User: The target is a DUF3303 domain-containing protein from a Marinimicrobia bacterium.

Target sequence: MLFHITHTHSYQTCHGHDEAKKAKMVQAMESVDELGIKLIGMYVDPPGHKFYILMEADTMEQIVGFFDPLLELGDADVHPVMDFQAALAVLKKH

Starting antibody Fv: VH: EVQLVESGGGLVQPGRSLRLSCTASGFYLGEYWMDWVRQAPGKGLEWVAEIRNEANNYHTEYAESVKGRFTISRDDSKSIVYLQMNSLRTEDTALYYCTRMLVIVFFDFYVKIMQVWGKGTTVTVSS VL: DIQMTQSPSSVSASVGDRVTITCRASQSISDNLNWYQQKPGKAPKLLIYKTKYLRSGVPSRFSGSGSGTDFTLTISSLQPEDFASYFCQQYNSDKLTFGGGTKVEME

Modelled complex:
């Protein structure tokens, strides 16, 4: 199942110069394989304090596990999404 | 179940060519930068080449010892990274590893690590 | 190219010993340095990234320090599984380089 995730981090987190908190991003990124998540894309909007993440996972528990090290850094909005061509194929049946 | 499996090694004479393949499984290759690292028998590690992802225009870098002779490439649809080795020399004899890179660039925070390694494929260049 | 000079090339040590390995860069690499461990017949494994951060699952007896050109890896109390080769690696340049390695062996 494909998920689109927006992670919004606080202004204080970006300007705090706390490398230990930024190292939690390394921890989260390293958990991808163990959790069985496939990372499809990851994009940053520095002015907007956002990460945009496209990942393939089977369960919400995998998503929660990925964001666990990041909970003190901001909030995540999680949306299940479909590939556009796959969505068109489903819609054509109606 | 993330794996990197190198193949295409063998015994070749100096001046000949060889093409190594690295087959990736359990992850989407297209998101990652990929490197080759070699180790001569009983010696240390030597970085060989890197290829970035599509978002970074497939930019390549080479060690000076191989520049002009080796070419790294990728086919993300097949989940394979290649190393074309031309004009081989005896000093190219080594175990060749494929590696998946984790690269994080966020303002002044820069991390670049060789996160996943294959078992390697042996290249022997001898008369 | 940035050259990494690693010392010693080998060290004989006993379980419980404190082991210190050093790396010197030919120019400043800030803190853009990693440490890898390699056991015979195995691929290398990352221990420490960005000079001082332990990879998840690495025991706290490993520590890294330094900045600029001089870096150290310390094993505070050597364990049987720590007999291996250790490599520093800089990523300050787009052309990566390793130190020559340090073999930590029993005795």
């Amino acid at each position: 199942m494909l998920f689109h995730i927006t992670h919004t981090h606080s202004y204080q987190t970006c300007h705090g110069h706390d490398e230990a908190k930024k190292a939690k991003m390394v921890q989260a990124m390293e958990s991808v394989d163990e959790l069985g998540i496939k990372l499809i894309g990851m994009y940053v909007d520095p002015p907007g304090h956002k990460f945009y993440i496209l990942m393939e996972a089977d369960t919400m528990e995998q998503i929660v596990g990925f964001f666990d090290p990041l909970l003190e850094l901001g909030d995540a909005d999680v949306h299940p999404v479909m590939d556009f061509q796959a969505a068109l194929a489903v819609l054509k049946k109606h | 179940e993330v794996q990197l499996v190198e193949s295409g090694g063998g015994l070749v004479q100096p001046g000949r060519s060889l093409r190594l393949s690295c087959t990736a499984s359990g992850f989407y290759l297209g998101e990652y930068w990929m490197d080759w690292v070699r180790q001569a028998p009983g010696k240390g590690l030597e970085w060989v080449a890197e290829i970035r992802n599509e978002a970074n225009n497939y930019h390549t870098e080479y060690a000076e010892s191989v520049k002009g002779r080796f070419t790294i490439s990728r086919d993300d649809s097949k989940s394979i990274v290649y190393l074309q080795m031309n004009s081989l020399r005896t000093e190219d004899t080594a175990l060749y590893y494929c590696t998946r890179m984790l690269v994080i660039v966020f303002f002044d925070f820069y991390v670049k690590i060789m996160q996943v390694w294959g078992k390697g494929t042996t290249v022997t260049v001898s008369s | 190219d940035i050259q990494m000079t690693q010392s010693p090339s080998s060290v004989s040590a006993s379980v419980g010993d404190r082991v210190t390995i050093t790396c010197r860069a030919s120019q400043s690499i800030s803190d853009n340095l990693n440490w890898y461990q390699q056991k015979p017949g195995k691929a290398p494994k990352l221990l420490i990234y960005k000079t001082k951060y332990l990879r998840s699952g690495v025991p706290s007896r490993f520590s890294g320090s330094g900045s600029g050109t001089d870096f150290t890896l310390t094993i505070s109390s050597l364990q049987p599984e720590d007999f291996a080769s250790y490599f520093c690696q800089q990523y300050n340049s787009d052309k990566l380089t390793f130190g020559g390695g340090t073999k930590v062996e029993m005795e």

All structures and binding effects here are computed predictions that only experiments could confirm.

Numbering each chain sequentially, with H: for heavy, L: for light and no prefix for the target, what does L:Y53R do?

Reply: L:Y53R scores below the starting design. In CDR-L2, the tyrosine hydrogen-bonds to E19 and rests against A23. Arginine forms a salt bridge with E19 and a hydrogen bond to its backbone, but gives up A23. The new charge pair apparently does not make up for the ring's fit against this helix.

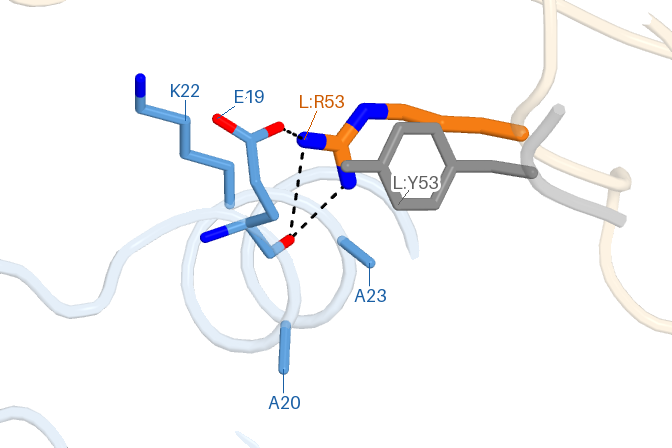
L:Y53R beside E19, A20, K22 and A23, with the old side chain gray, the new one orange and target residues blue. Here and below, any dashes link polar atoms that lie close in one sampled model; the description keeps to bonds found in a majority of the models.

User: What about H:R100N, in CDR-H3?

Reply: Predicted affinity decreases sharply with H:R100N. The arginine forms a salt bridge with D33, which a short, neutral asparagine cannot reproduce. That loss is a plausible cause, though the mutant cannot be placed reliably on the target, so its contacts are unknown.

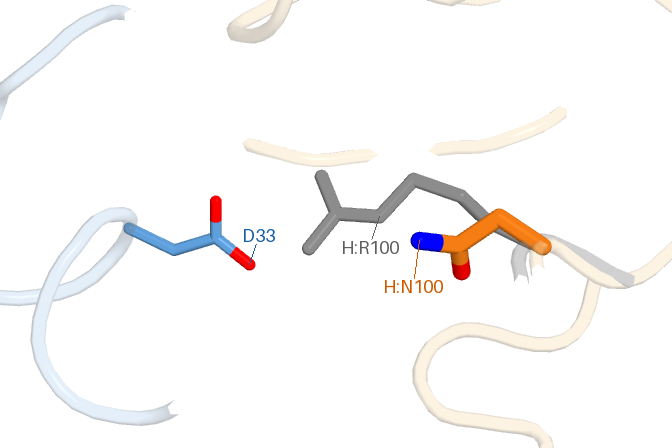
H:R100N near D33, with the mutant superimposed on the earlier design's pose.

User: How does H:I113G fare in the same loop?

Reply: H:I113G is predicted to be deleterious. The isoleucine only grazes E30, and glycine makes no lasting contact. Elsewhere, H:L102 loses E30 and H:V111 loses V26, suggesting that a flexible glycine loosens the loop that positions them.

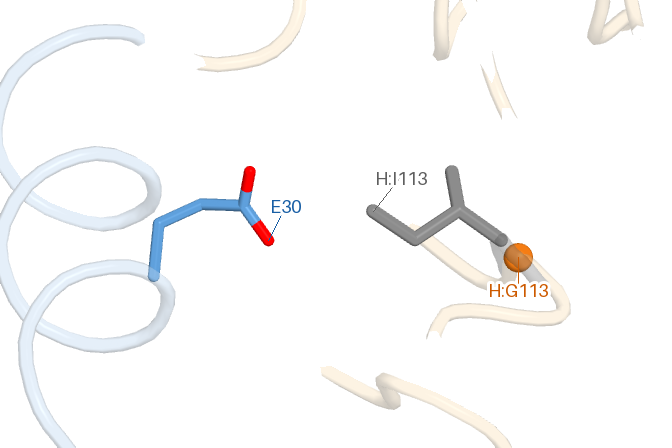
H:I113G next to E30.

User: And H:Y32H together with L:R55W?

Reply: This double mutant scores far below the starting design. Originally, H:Y32 in CDR-H1 lightly brushes V32 and L39, while L:R55 in CDR-L2 lies against E30 and forms a salt bridge with it. The mutant has no trustworthy modelled arrangement. Trading that charge pair for a bulky neutral ring may be costly, but the two mutations' effects cannot be separated.

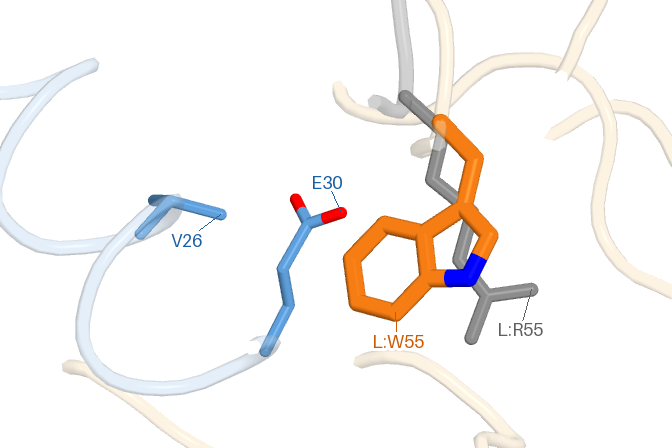
L:R55W with V26 and E30.

User: What happens with H:I104V?

Reply: H:I104V is predicted to be neutral, so the starting design remains the running best. This CDR-H3 isoleucine sits on the hydrophobic patch of M25, V26 and M29. The smaller valine keeps M25 and V26 but no longer reaches M29. Meanwhile, H:F109 gains contact with E19 and A23, which may offset the loss.

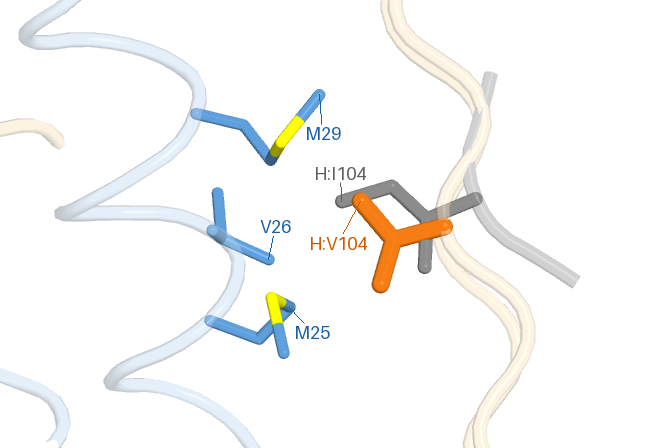
H:I104V beside M25, V26 and M29.

User: What is the effect of H:Q115D?

Reply: H:Q115D is expected to be a much weaker binder. The glutamine, in CDR-H3, hydrogen-bonds to E30. Aspartate cannot donate that bond and would bring a negative charge toward an acidic stretch of helix. Repulsion is a reasonable inference, although the mutant's placement is too uncertain to show it.

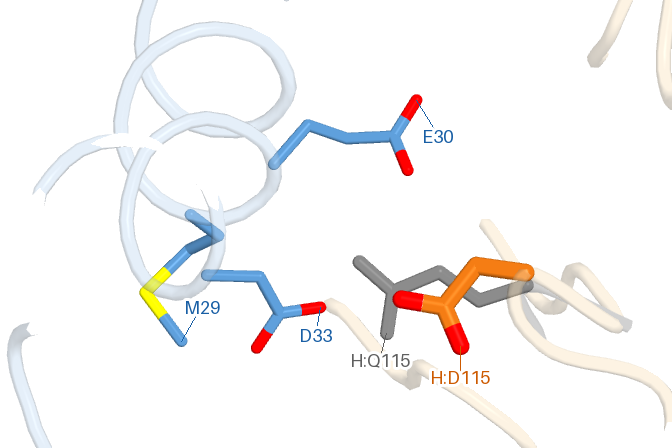
H:Q115D near M29, E30 and D33, with the mutant overlaid on the earlier design's pose.

User: How about H:F106W?

Reply: Predicted affinity increases with H:F106W, and this mutant becomes the running best. The CDR-H3 phenylalanine contacts H9, K22, V44 and F51. Tryptophan gives up V44 but keeps the others and extends to T13, C14, M25 and L73. It also hydrogen-bonds to H9 and, through its backbone, to K22. The larger ring, with its NH donor, probably suits this partly polar pocket better. Nearby, H:F107 picks up H15, and H:F109 picks up E19 and A23.

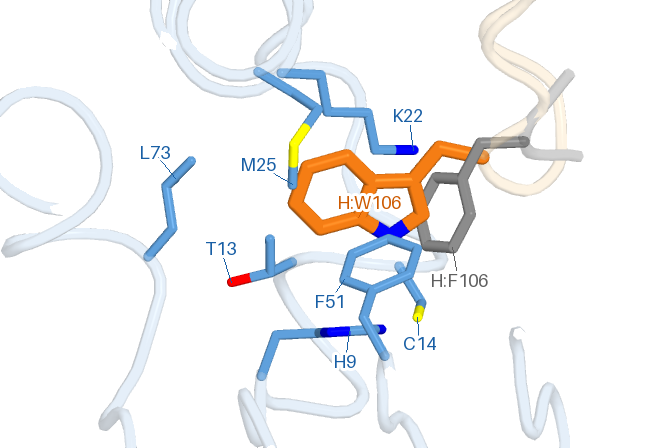
H:F106W among H9, T13, C14, K22, M25, F51 and L73.

User: What does H:F109P do?

Reply: The modelled interface deteriorates with H:F109P. The phenylalanine in CDR-H3 spans E19, K22, A23 and V26 along a helix, whereas proline offers only a backbone hydrogen bond to K22. H:W106 also loses its bond to H9 and its contacts with T13 and C14. Proline may therefore distort the loop as well as remove a broad packing surface.

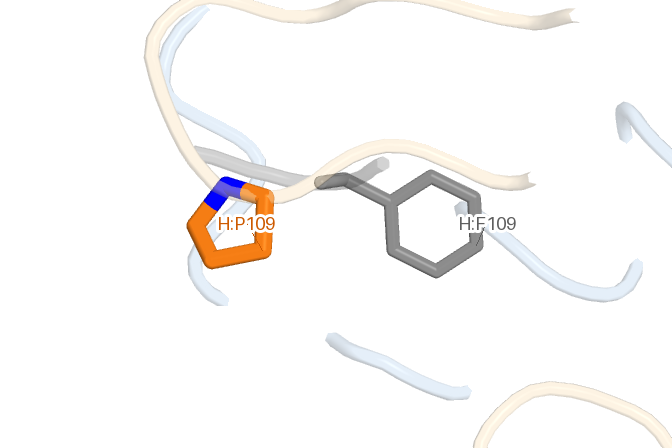
H:F109P, with the old binder overlaid on the new pose and no target residue near enough to draw.

User: What if H:E31F and H:Q115N are combined?

Reply: The pair scores above the running best, and both mutations are carried forward. In CDR-H1, H:E31 lies along L39, I40 and G41 and hydrogen-bonds to the backbone of M42. Phenylalanine loses that bond but covers all of these strand residues plus M29, a largely hydrophobic surface that should suit it. H:N115 keeps the hydrogen bond to E30 that glutamine makes.

Elsewhere, H:F107 trades H15 for P46, H:I113 settles against E30, and H:W106 loses L73 and its bond to H9. Neither mutation can be credited alone.

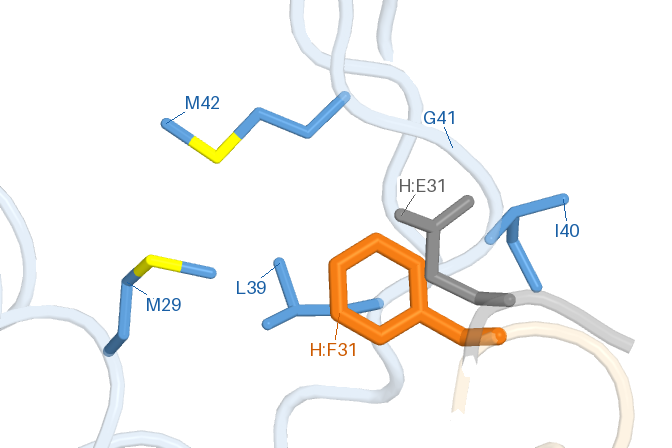
H:E31F beside M29, L39, I40, G41 and M42.

User: What follows from H:F31Q?

Reply: H:F31Q is predicted to be strongly deleterious. Of the patch that phenylalanine covers, glutamine retains only L39. H:W106 also loses H9, and H:F107 loses P46. A flexible polar side chain seems a poor substitute for the ring on this surface.

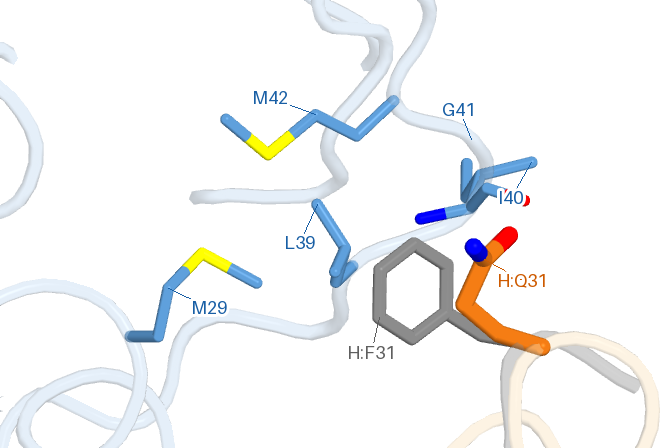
H:F31Q with M29, L39, I40, G41 and M42.

User: And H:E54K, in CDR-H2?

Reply: H:E54K scores about level with the running best and is not kept. Neither glutamate nor lysine consistently reaches the target, which probably explains why reversing the charge matters so little.

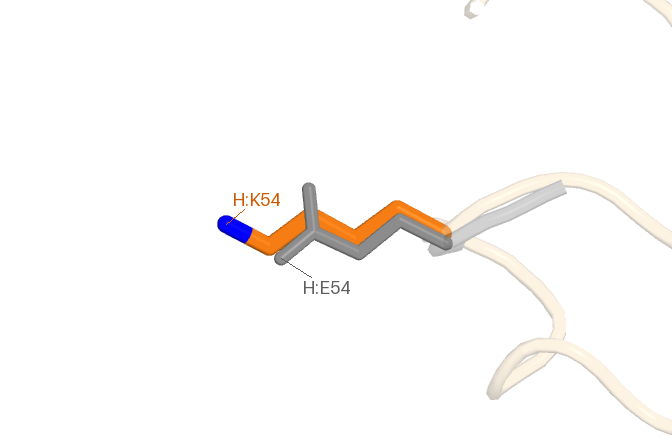
H:E54K, with no target residue close enough to show.

User: How does L:Y53F compare?

Reply: The modelled interface improves with L:Y53F, making this the running best. Removing the hydroxyl costs the hydrogen bond to E19, but the ring stays against E19 and A23 and adds A20. H:W106 gains hydrogen bonds to H9 and K22 and contact with L73, while H:F107 lets go of P46. Taken with L:Y53R, this suggests that ring packing matters more here than polar bonds to E19.

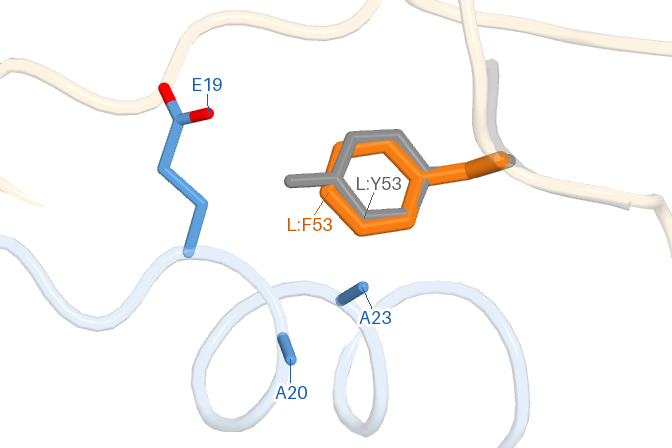
L:Y53F beside E19, A20 and A23.

User: What does H:F31K do?

Reply: Predicted affinity decreases steeply with H:F31K. Lysine merely skims L39, leaving the rest of the phenylalanine's patch, and H:W106 loses H9 and T13. A new salt bridge between L:K52 and E19 evidently does not compensate. As with glutamine, the likely problem is lost hydrophobic coverage of the strand and M29.

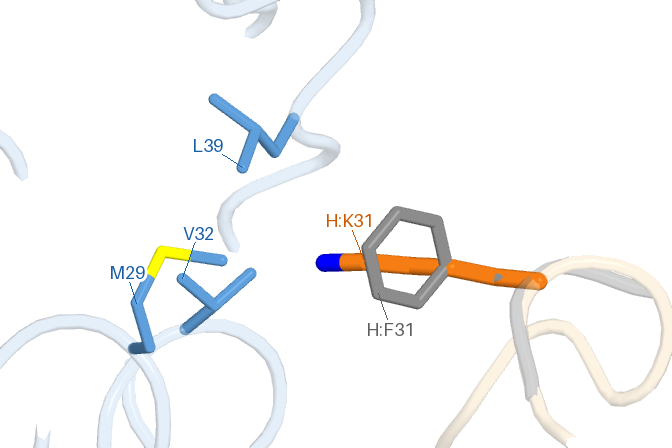
H:F31K near M29, V32 and L39, with the old binder superimposed on the new pose.

User: What about H:I113L?

Reply: H:I113L leaves predicted affinity essentially unchanged, so isoleucine stays. Isoleucine rests against E30, while leucine makes only glancing contact with V26 and E30. Given the result for glycine, this position may need hydrophobic bulk to support the loop more than it needs an exact shape.

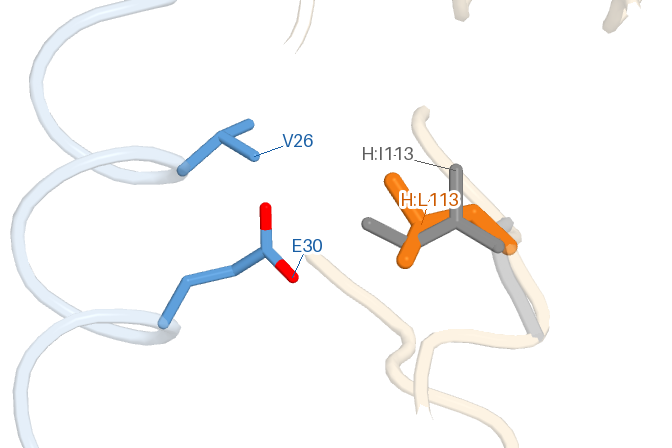
H:I113L next to V26 and E30.

User: How do H:W106F and L:R55K fare together?

Reply: This mutant is expected to be a weaker binder than the running best. Phenylalanine touches only K22 and F51 in the pocket and makes neither of tryptophan's hydrogen bonds. Lysine preserves the salt bridge to E30 but lacks arginine's packing there. In addition, H:I104 loses M25, L:F53 loses A20, and L:K52 replaces L:K50 as the salt-bridge partner of E19. The outcome agrees with the earlier preference for tryptophan, though L:R55K may contribute.

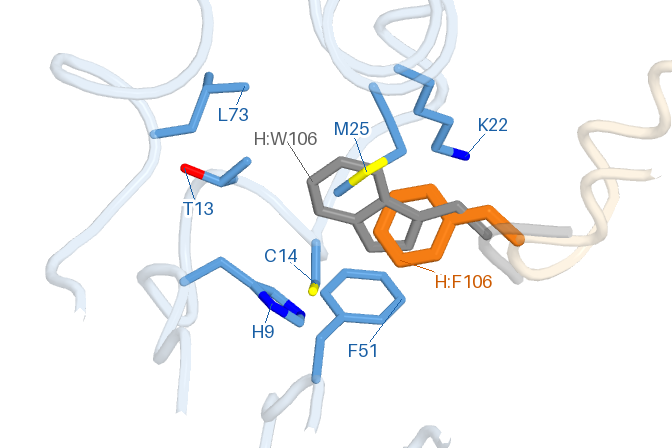
H:W106F among H9, T13, C14, K22, M25, F51 and L73.

User: And H:F27L with H:R100G?

Reply: That combination scores far below the running best. In CDR-H1, position H:27 just brushes K38 with either side chain. Glycine at H:100 removes the salt bridge to D33 and makes no stable contact instead. H:F31 loses I40, H:I104 loses M25, and H:W106 loses its bond to H9. There are gains, as H:L102 meets E30, H:F107 meets G16 and H:N115 bonds to the backbone of E30, but they appear insufficient. In light of H:R100N, the missing arginine is the likelier cause, although H:F27L is not tested alone.

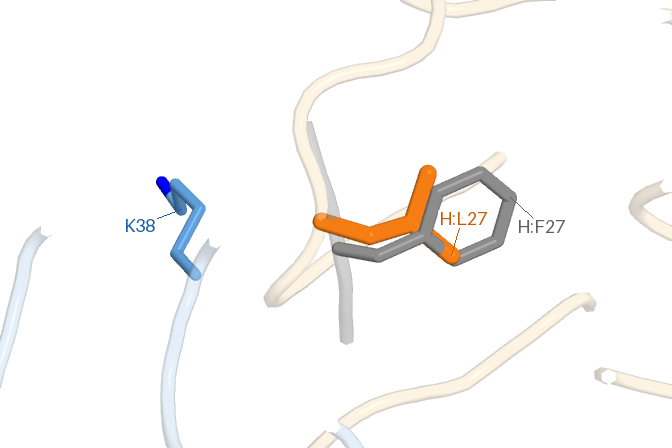
H:F27L beside K38.

User: Which design is best overall, and what does this target want from a binder?

Reply: The best design carries H:E31F, H:F106W, H:Q115N and L:Y53F. It scores far above the start, and its interface is modelled with confidence.

Final sequence: VH: EVQLVESGGGLVQPGRSLRLSCTASGFYLGFYWMDWVRQAPGKGLEWVAEIRNEANNYHTEYAESVKGRFTISRDDSKSIVYLQMNSLRTEDTALYYCTRMLVIVWFDFYVKIMNVWGKGTTVTVSS VL: DIQMTQSPSSVSASVGDRVTITCRASQSISDNLNWYQQKPGKAPKLLIYKTKFLRSGVPSRFSGSGSGTDFTLTISSLQPEDFASYFCQQYNSDKLTFGGGTKVEME

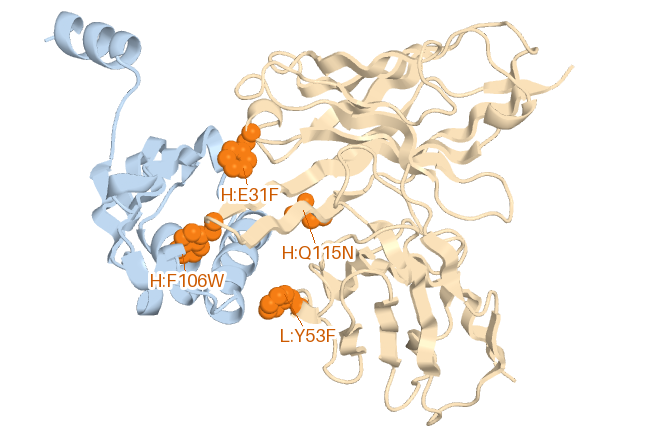
The whole final complex, with the target pale blue, the binder pale orange and side chains that differ from the start as orange spheres.

The predictions favor aromatic rings that cover the target's surface: tryptophan at H:106 in the pocket around H9, M25 and F51, phenylalanine at H:31 over M29 and the strand from L39 to M42, and phenylalanines at H:109 and L:53 along the helix bearing E19 and A23. They also favor partners for the acidic residues: arginine at H:100 for D33, a neutral amide at H:115 for E30, and probably a positive residue at L:55, a position changed only in double mutants.

Similar aliphatic side chains appear interchangeable at H:104 and H:113, and H:54 tolerates a charge reversal. The predictions argue against glutamine or lysine at H:31, arginine at L:53, aspartate at H:115, proline at H:109, glycine at H:113, and giving up the salt bridge between H:R100 and D33.